# Reading a nanobody interface on GroES, edit by edit

The starting design was a 115-residue nanobody directed at the co-chaperonin GroES. All structures and binding outcomes here came from computational prediction, and none was measured.

Target sequence: MNIKPLADRVLILPAPAEEKTIGGIIIPDTAKEKPLKGEVVAVGHGTKDEEMVLKVGDTVLYGKYAGTELEVEGTKYLIMRQSDVLAILG

Starting nanobody: QVQLQESGGGLVQAGGSLRLSCAVSGIAVNSAAMYWYRQAPGKQRELVAIILQFGHLIYADSAKGRFTISRDNTKNTVYLQMDNLKPEDTAVYYCNAYRARVDYWGQGTQVTVSS

Here is the predicted structure of the unmutated complex.
């Protein structure tokens, strides 16, 4: 099933569950609100006021509560506005 | 430096199969979004298939059910298996790596499907 984001929305695939650590160290609960990593799967066409700059294949950071979760054929995605994405990882 | 080299193209009769390969050096294939495109004479280049960094697959409507993209991280190679080929699949097929906002292109490989 194809999902085509409207306007300035993007479809994000959250990164696979990496180990609960970065570099082998368990992240404590005090790391609440840390950004999450995902990959852009689809993009909208933009609007007159919001040019689409994200591209399919971009690795991005987004906030824990950004977007709306949807599940298609067993895979969970997020759909959010481009402005809800915090950064493009290089 | 990043280099992509396609191979496996050729002449095949309709209904036949081909497997294209894209050998990559300079980056790991699982660190990039890997694409296959094709361009027929007189037409715009069009997307065929994508394997994203985390393994998500995307196919153009013209490829669904007949083509399969895959990768082998050990050989650092991306493949396009093309089955039930039709004359309209005749094109130059290009491999592309997209990483860190940069596109890297191979030279292309010709696929010709005769009726």
């Amino acid at each position: 099933m194809n999902i085509k984001p409207l306007a300035d929305r993007v479809l994000i695939l959250p990164a696979p569950a990496e180990e609960k650590t970065i570099g082998g160290i368990i992240i404590p609960d005090t790391a609440k609100e840390k950004p999450l990593k995902g990959e852009v799967v689809a993009v909208g066409h933009g609007t007159k006021d919001e040019e689409m700059v994200l591209k399919v294949g971009d690795t991005v950071l987004y906030g824990k509560y950004a977007g709306t979760e949807l599940e298609v054929e067993g895979t969970k995605y997020l759909i959010m506005r481009q402005s809800d994405v915090l950064a493009i990882l290089g | 430096q990043v280099q992509l080299q396609e191979s496996g193209g050729g002449l095949v009769q309709a209904g036949g199969s081909l497997r294209l390969s894209c050998a990559v050096s300079g980056i790991a294939v699982n660190s990039a979004a890997m694409y296959w495109y094709r361009q027929a004479p007189g037409k715009q280049r069009e997307l065929v298939a994508i394997i994203l960094q985390f393994g998500h697959l995307i196919y153009a409507d013209s490829a669904k059910g007949r083509f399969t993209i895959s990768r082998d991280n050990t050989k650092n190679t991306v493949y396009l298996q093309m089955d039930n080929l039709k004359p309209e699949d005749t094109a130059v097929y290009y491999c592309n790596a997209y990483r860190a906002r940069v596109d890297y292109w191979g030279q292309g490989t010709q696929v010709t499907v005769s009726s």

Numbering runs sequentially along each chain, without an antibody numbering scheme.

The nanobody's CDR2 lay against a target strand. Binder L52 touched target E39 and V41, while binder Q53 and F54 made backbone hydrogen bonds to E39. Q53 also bonded to target T59, and binder H56 met target L13, V41 and Y77. From CDR1, Y35 bonded to the backbone of target V56. In CDR3, Y98 and R101 converged on target D58, and A100 touched target G90.

Each candidate was built on the working design, meaning the best so far, and compared with it.

## 1. Positions 54 and 100

F to M at position 54 and A to M at position 100 were together expected to enhance affinity. F54 had covered target A15, P16 and K37 through E39. M54 touched L13, A15 and E39 and kept the backbone bond, while M100 added target L89 to the G90 contact. Flexible, nonpolar methionine may have fitted these surfaces better, though neither edit could be credited alone. This became the working design.

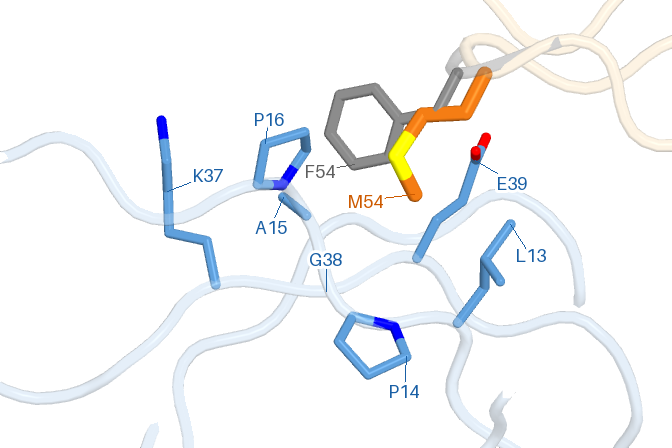
F to M at position 54 near target L13, A15, P16 and E39, with the old side chain gray, the new one orange and target residues blue. In every panel, a dashed line is a polar contact in that particular model; a bond that most other predictions lack is treated as absent in the text.

## 2. Positions 35 and 98

With Y to Q at position 35 and Y to F at position 98, the candidate ranked about the same. Q35 lost the bond to target V56 and found no lasting partner. F98 still lay against target K55, G57 and D58, but had no hydroxyl to bond with D58. Binder R101 gained contact with K55. Both tyrosine hydrogen bonds therefore looked dispensable here. The working design was unchanged.

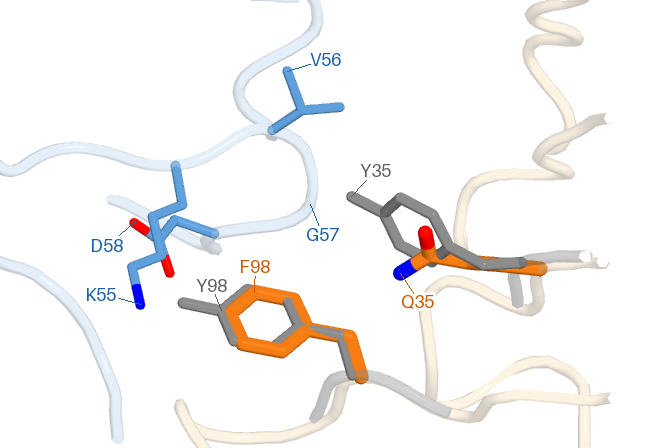
Y to F at position 98 and Y to Q at position 35, beside target K55 through D58.

## 3. Positions 58 and 98

I to V at position 58 with Y to Q at position 98 was predicted to bind much more weakly. The complex could not be placed reliably, leaving no new contacts to read. Binder I58 had only grazed target V41 and V56, so removing the ring that covered target K55, G57 and D58 seemed the likelier cause. Both edits were dropped.

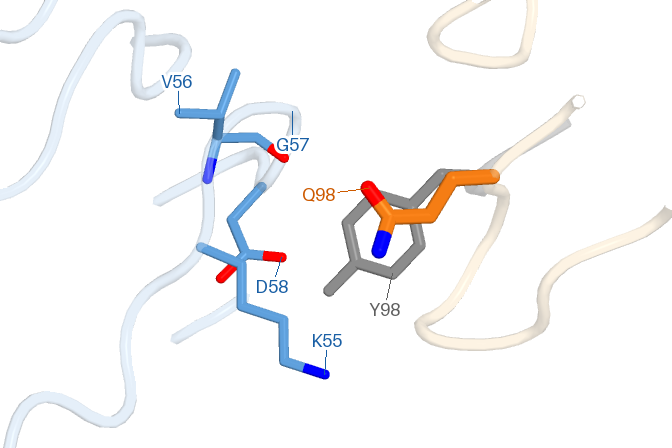
Y to Q at position 98, with target K55 through D58.

## 4. Positions 54 and 101

Changing M to W at position 54 and R to Q at position 101 left predicted affinity essentially unchanged. W54 gave up target L13 and the backbone bond to E39, but spread onto P16, E19, G38 and T59. Q101 lost the salt bridge to target D58 while keeping the bond to target V53's backbone and the contact with I88. Binder A33 and I58 picked up target G57 and V41, respectively. Gains may have offset losses, and neither edit was kept.

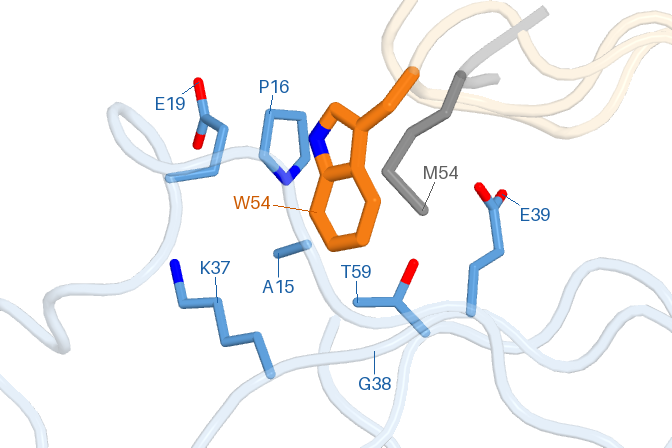
M to W at position 54, among target A15, P16, E19, E39 and T59.

## 5. Positions 58 and 98

The candidate with I to Y at position 58 and Y to W at position 98 was expected to be a far weaker binder. No dependable binding arrangement emerged. Tryptophan is aromatic, but may have been too bulky for tyrosine's place over target G57. The larger residue at binder position 58 could also have contributed. The working design stayed.

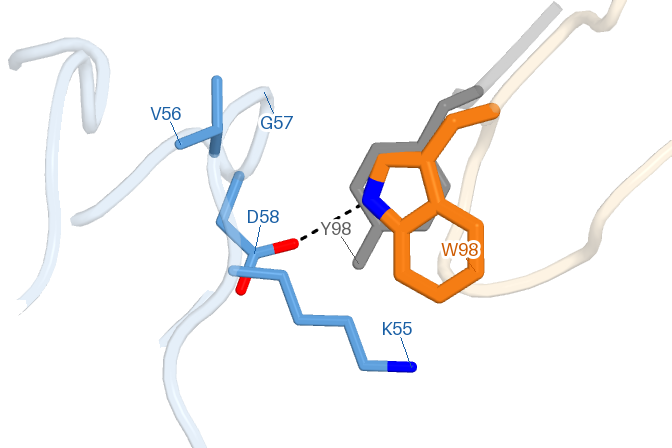
Y to W at position 98, next to target K55 through D58.

## 6. Positions 58 and 98

I to T at position 58 and Y to S at position 98 ranked much worse. T58 merely brushed target N2, and S98 held no consistent contact. Binder Y35 lost its bond to target V56, and R101 lost its packing against target D58 and I88. New contacts from binder L52 to target V56 and from R101 to K55 evidently did not compensate. The ring at 98 may have supported its neighbors as well as covering the target. These edits were discarded.

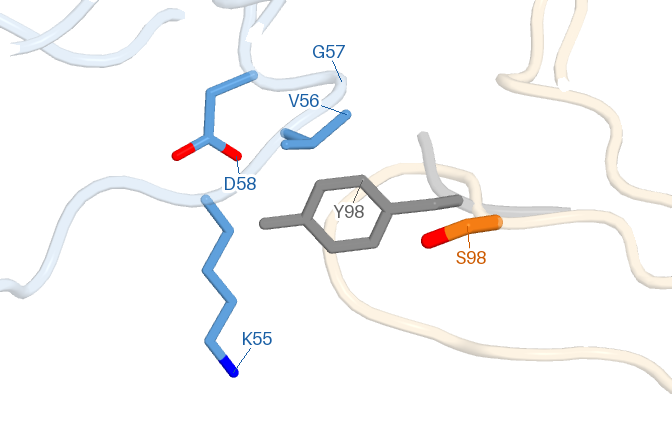
Y to S at position 98, facing target K55 through D58.

## 7. Positions 54 and 98

Pairing M to I at position 54 with Y to S at position 98 was expected to reduce affinity sharply. The prediction gave no trustworthy placement. Branched isoleucine might have sat awkwardly where methionine met target L13, A15 and E39, but serine had already appeared in a poor candidate, so little could be concluded about I54. Neither was carried forward.

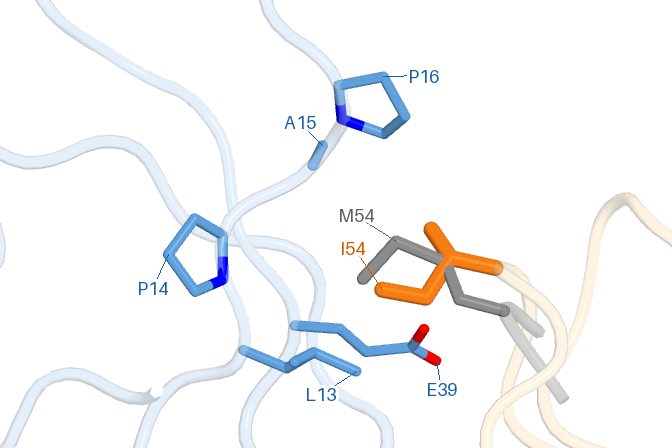
M to I at position 54, near target L13 through P16 and E39.

## 8. Positions 35 and 101

Y to R at position 35 plus R to E at position 101 gave a much weaker predicted binder. R35 preserved the bond to target V56's backbone. E101 still touched target I88 but lost both the V53 bond and the D58 salt bridge. A negative charge near D58 was plausibly repelled, although R35 could have shared the blame. The working design stood.

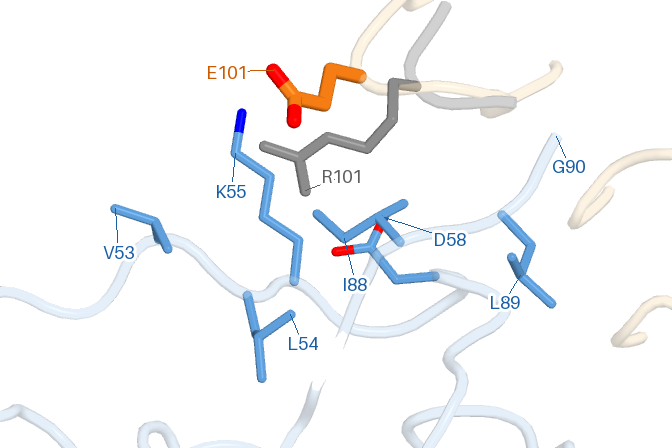
R to E at position 101, with target V53, D58 and I88.

## 9. Positions 53 and 98

After Q to Y at position 53 and Y to R at position 98, the candidate ranked far worse. Its position on the target was too uncertain to interpret. Q53 had bonded to target E39 and T59, and Y98 had lain against target K55 and D58. Arginine might pair with D58, but would also bring positive charge near K55. Either edit could have been responsible, and both were dropped.

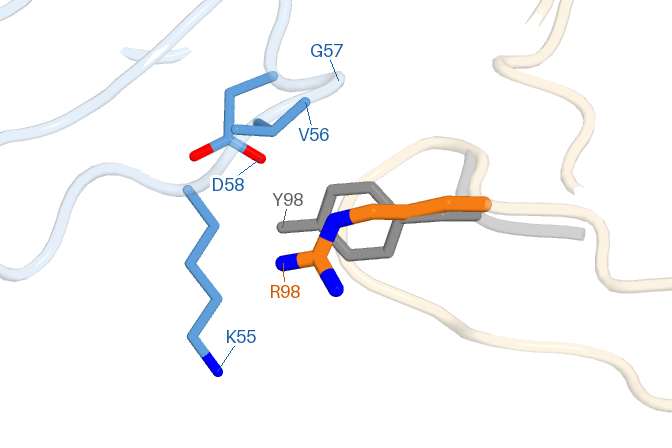
Y to R at position 98, alongside target K55 through D58.

## 10. Positions 52 and 53

L to V at position 52 with Q to K at position 53 was predicted to bind more tightly. V52 kept leucine's contacts with target E39 and V41. K53 retained glutamine's interactions, adding a salt bridge to E39 and a bond to target G57's backbone. Binder I50 also settled against target V56, and binder I58 against V41. Lysine's positive tip seemed well matched to these oxygens, though the smaller valine may have helped too. This became the working design.

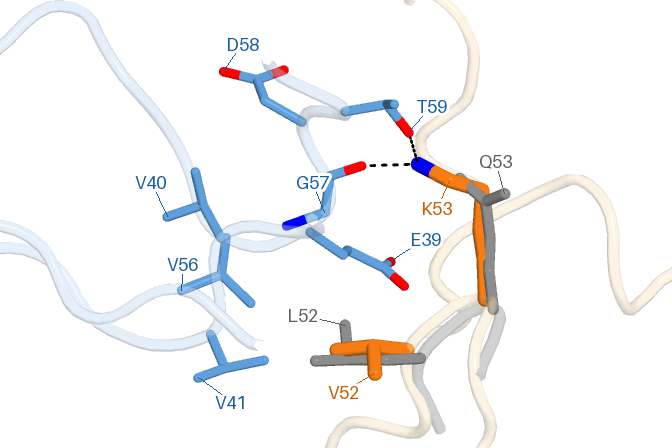
Q to K at position 53 and L to V at position 52, near target E39, V41, G57 and T59.

## 11. Positions 52 and 101

V to L at position 52 and R to F at position 101 were expected to reduce affinity substantially. L52 touched the same target residues as valine, though binder I50 lost target V56. F101 kept target I88 but could supply neither the V53 hydrogen bond nor the D58 salt bridge. Since leucine had served in earlier working designs, the lost polar interactions seemed the larger problem. Neither edit was retained.

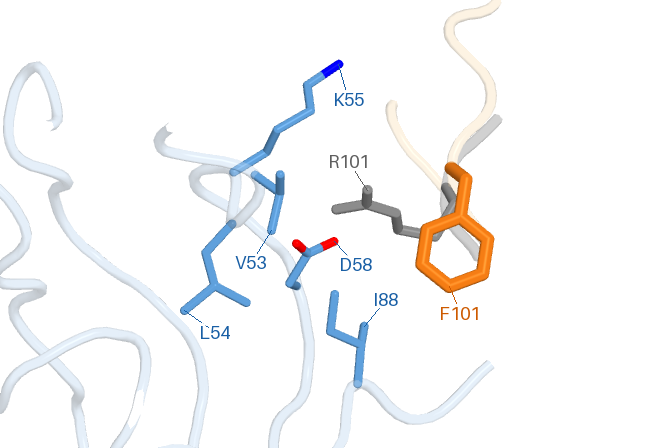
R to F at position 101, beside target V53, D58 and I88.

## 12. Positions 53 and 54

The combination of K to L at position 53 and M to Y at position 54 was predicted to bind far more weakly. Both residues kept their backbone bonds to target E39, and Y54 spread further, onto target P14, P16 and G38. However, L53 lost the E39 salt bridge and the bonds to target G57 and T59. Binder I50 lost target V56, and binder D103 lost a salt bridge to target K55. Broader coverage apparently could not replace those interactions, and the working design remained.

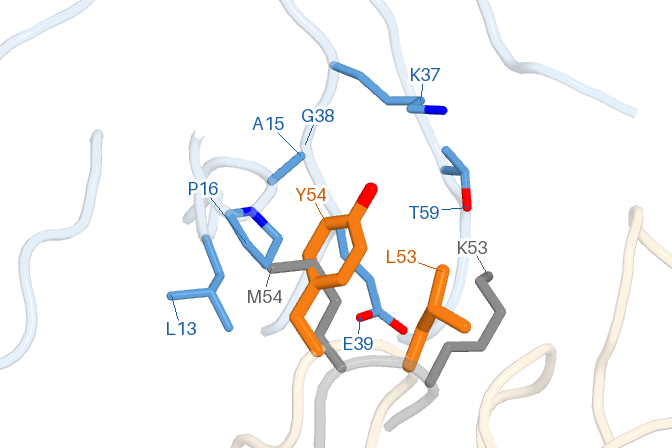
M to Y at position 54 and K to L at position 53, around target A15, P16, E39 and T59.

## 13. Positions 58 and 103

I to R at position 58 with D to S at position 103 made little difference to expected affinity. R58 left target V41 for N2 and A42 and bonded to the backbone of target I3. S103 lost the salt bridge and scarcely reached target K55. The new contacts near the target's N-terminus may have balanced that loss. The edits were not adopted.

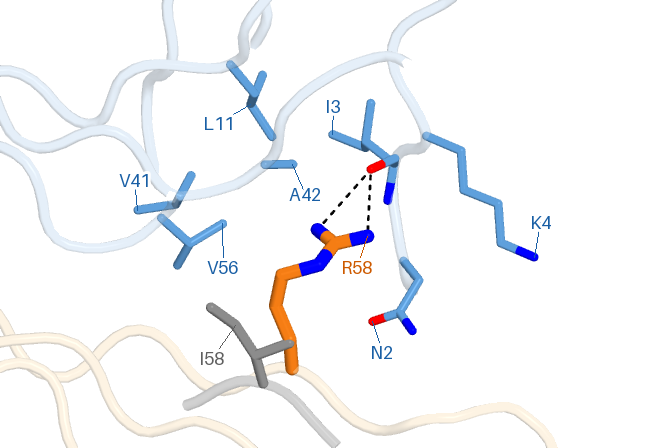
I to R at position 58, near target N2, I3, V41 and A42.

## 14. Positions 50 and 58

With I to Y at position 50 and I to Y at position 58, the candidate was expected to be a stronger binder. Y50 kept the contact with target V56 and added a hydrogen bond to target V41's backbone, which isoleucine's side chain cannot make. Y58 traded V41 for target N2, and binder Y35 now also rested against V56. The two edits' contributions could not be separated, but tyrosine's acceptance at 58 pointed toward W98 as the trouble in candidate 5. This became the working design.

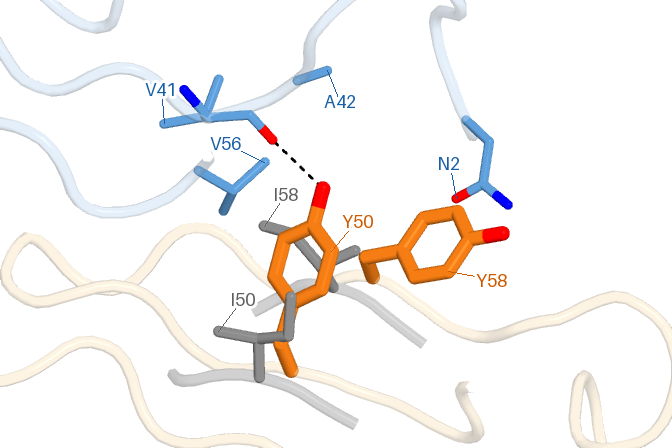
I to Y at positions 50 and 58, with target N2, V41, A42 and V56.

## 15. Positions 50 and 101

Y to W at position 50 and R to K at position 101 ranked far worse. W50 lost the bond to target V41 and only skimmed V56. K101 kept its bond to target V53 and salt bridge to D58, but lost I88. Binder H56 shifted from target V41 and Y77 to L13, with binder Y58 taking over those partners. Tryptophan's bulk may have displaced CDR2, and lysine may have been an incomplete substitute for arginine. Both edits were dropped.

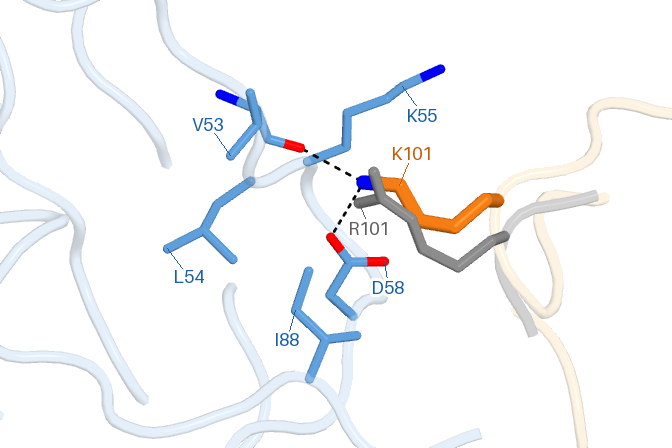
R to K at position 101, next to target V53, D58 and I88.

## 16. Positions 56 and 100

H to Y at position 56 and M to H at position 100 were predicted to bind about as tightly as the working design. Y56 kept target V41 and Y77 and added L11, but lost the hydrogen bond to Y77. H100 touched target G90 as methionine had, and binder D61 gained a salt bridge to target K4. These looked like even exchanges, and neither edit was kept.

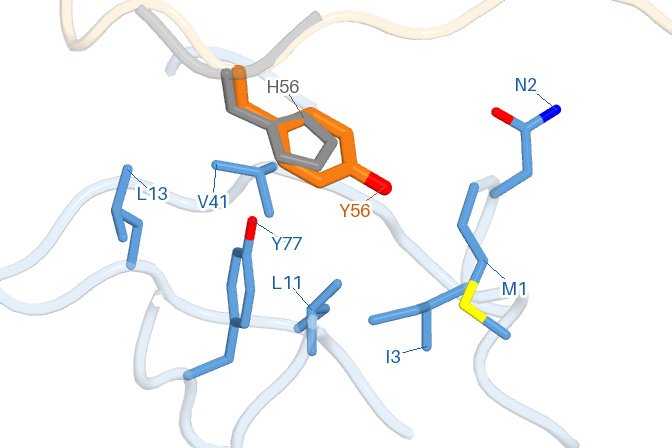
H to Y at position 56, among target L11, L13, V41 and Y77.

## The final design

Candidate 14 was the best overall. It carried Y50, V52, K53, M54, Y58 and M100, ranked far better than the start, and had a confidently predicted interface.

Final sequence: QVQLQESGGGLVQAGGSLRLSCAVSGIAVNSAAMYWYRQAPGKQRELVAYIVKMGHLYYADSAKGRFTISRDNTKNTVYLQMDNLKPEDTAVYYCNAYRMRVDYWGQGTQVTVSS

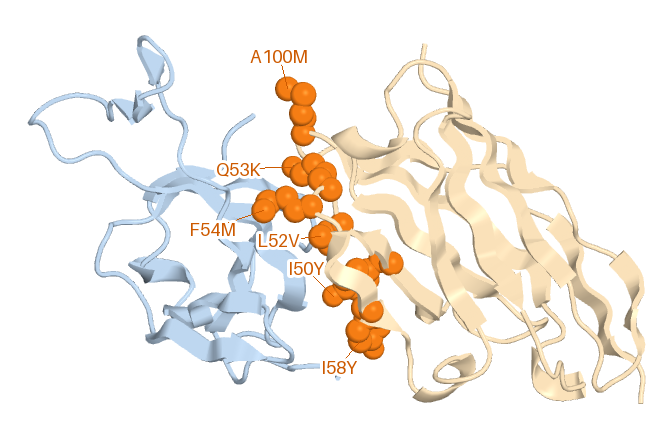
The final complex, with the target pale blue, the binder pale orange and side chains that differ from the start as orange spheres.

## What this target wants from a binder

The predictions favored a CDR2 held against target E39 by backbone bonds from positions 53 and 54. Lysine at 53 bonded to target G57 and T59, although its E39 salt bridge did not persist in the final model. Around it, the favored residues were valine at 52 against target V41, methionine at 54 against L13 and A15, and tyrosine at 50, touching V56 and bonding to V41's backbone.

In CDR3, the clearest pattern was a tyrosine or phenylalanine ring at 98 over target K55 through D58. At 101, arginine combined a bond to target V53, a salt bridge to D58 and contact with I88. Glutamine, the only replacement tolerated there, kept the V53 and I88 interactions. Binder positions 35, 56, 58, 100 and 103 appeared more forgiving.

The predictions argued against other residues at 98, glutamate, phenylalanine or lysine at 101, leucine or tyrosine at 53, and tryptophan at 50. Because edits always came in pairs, each of these preferences remained an inference.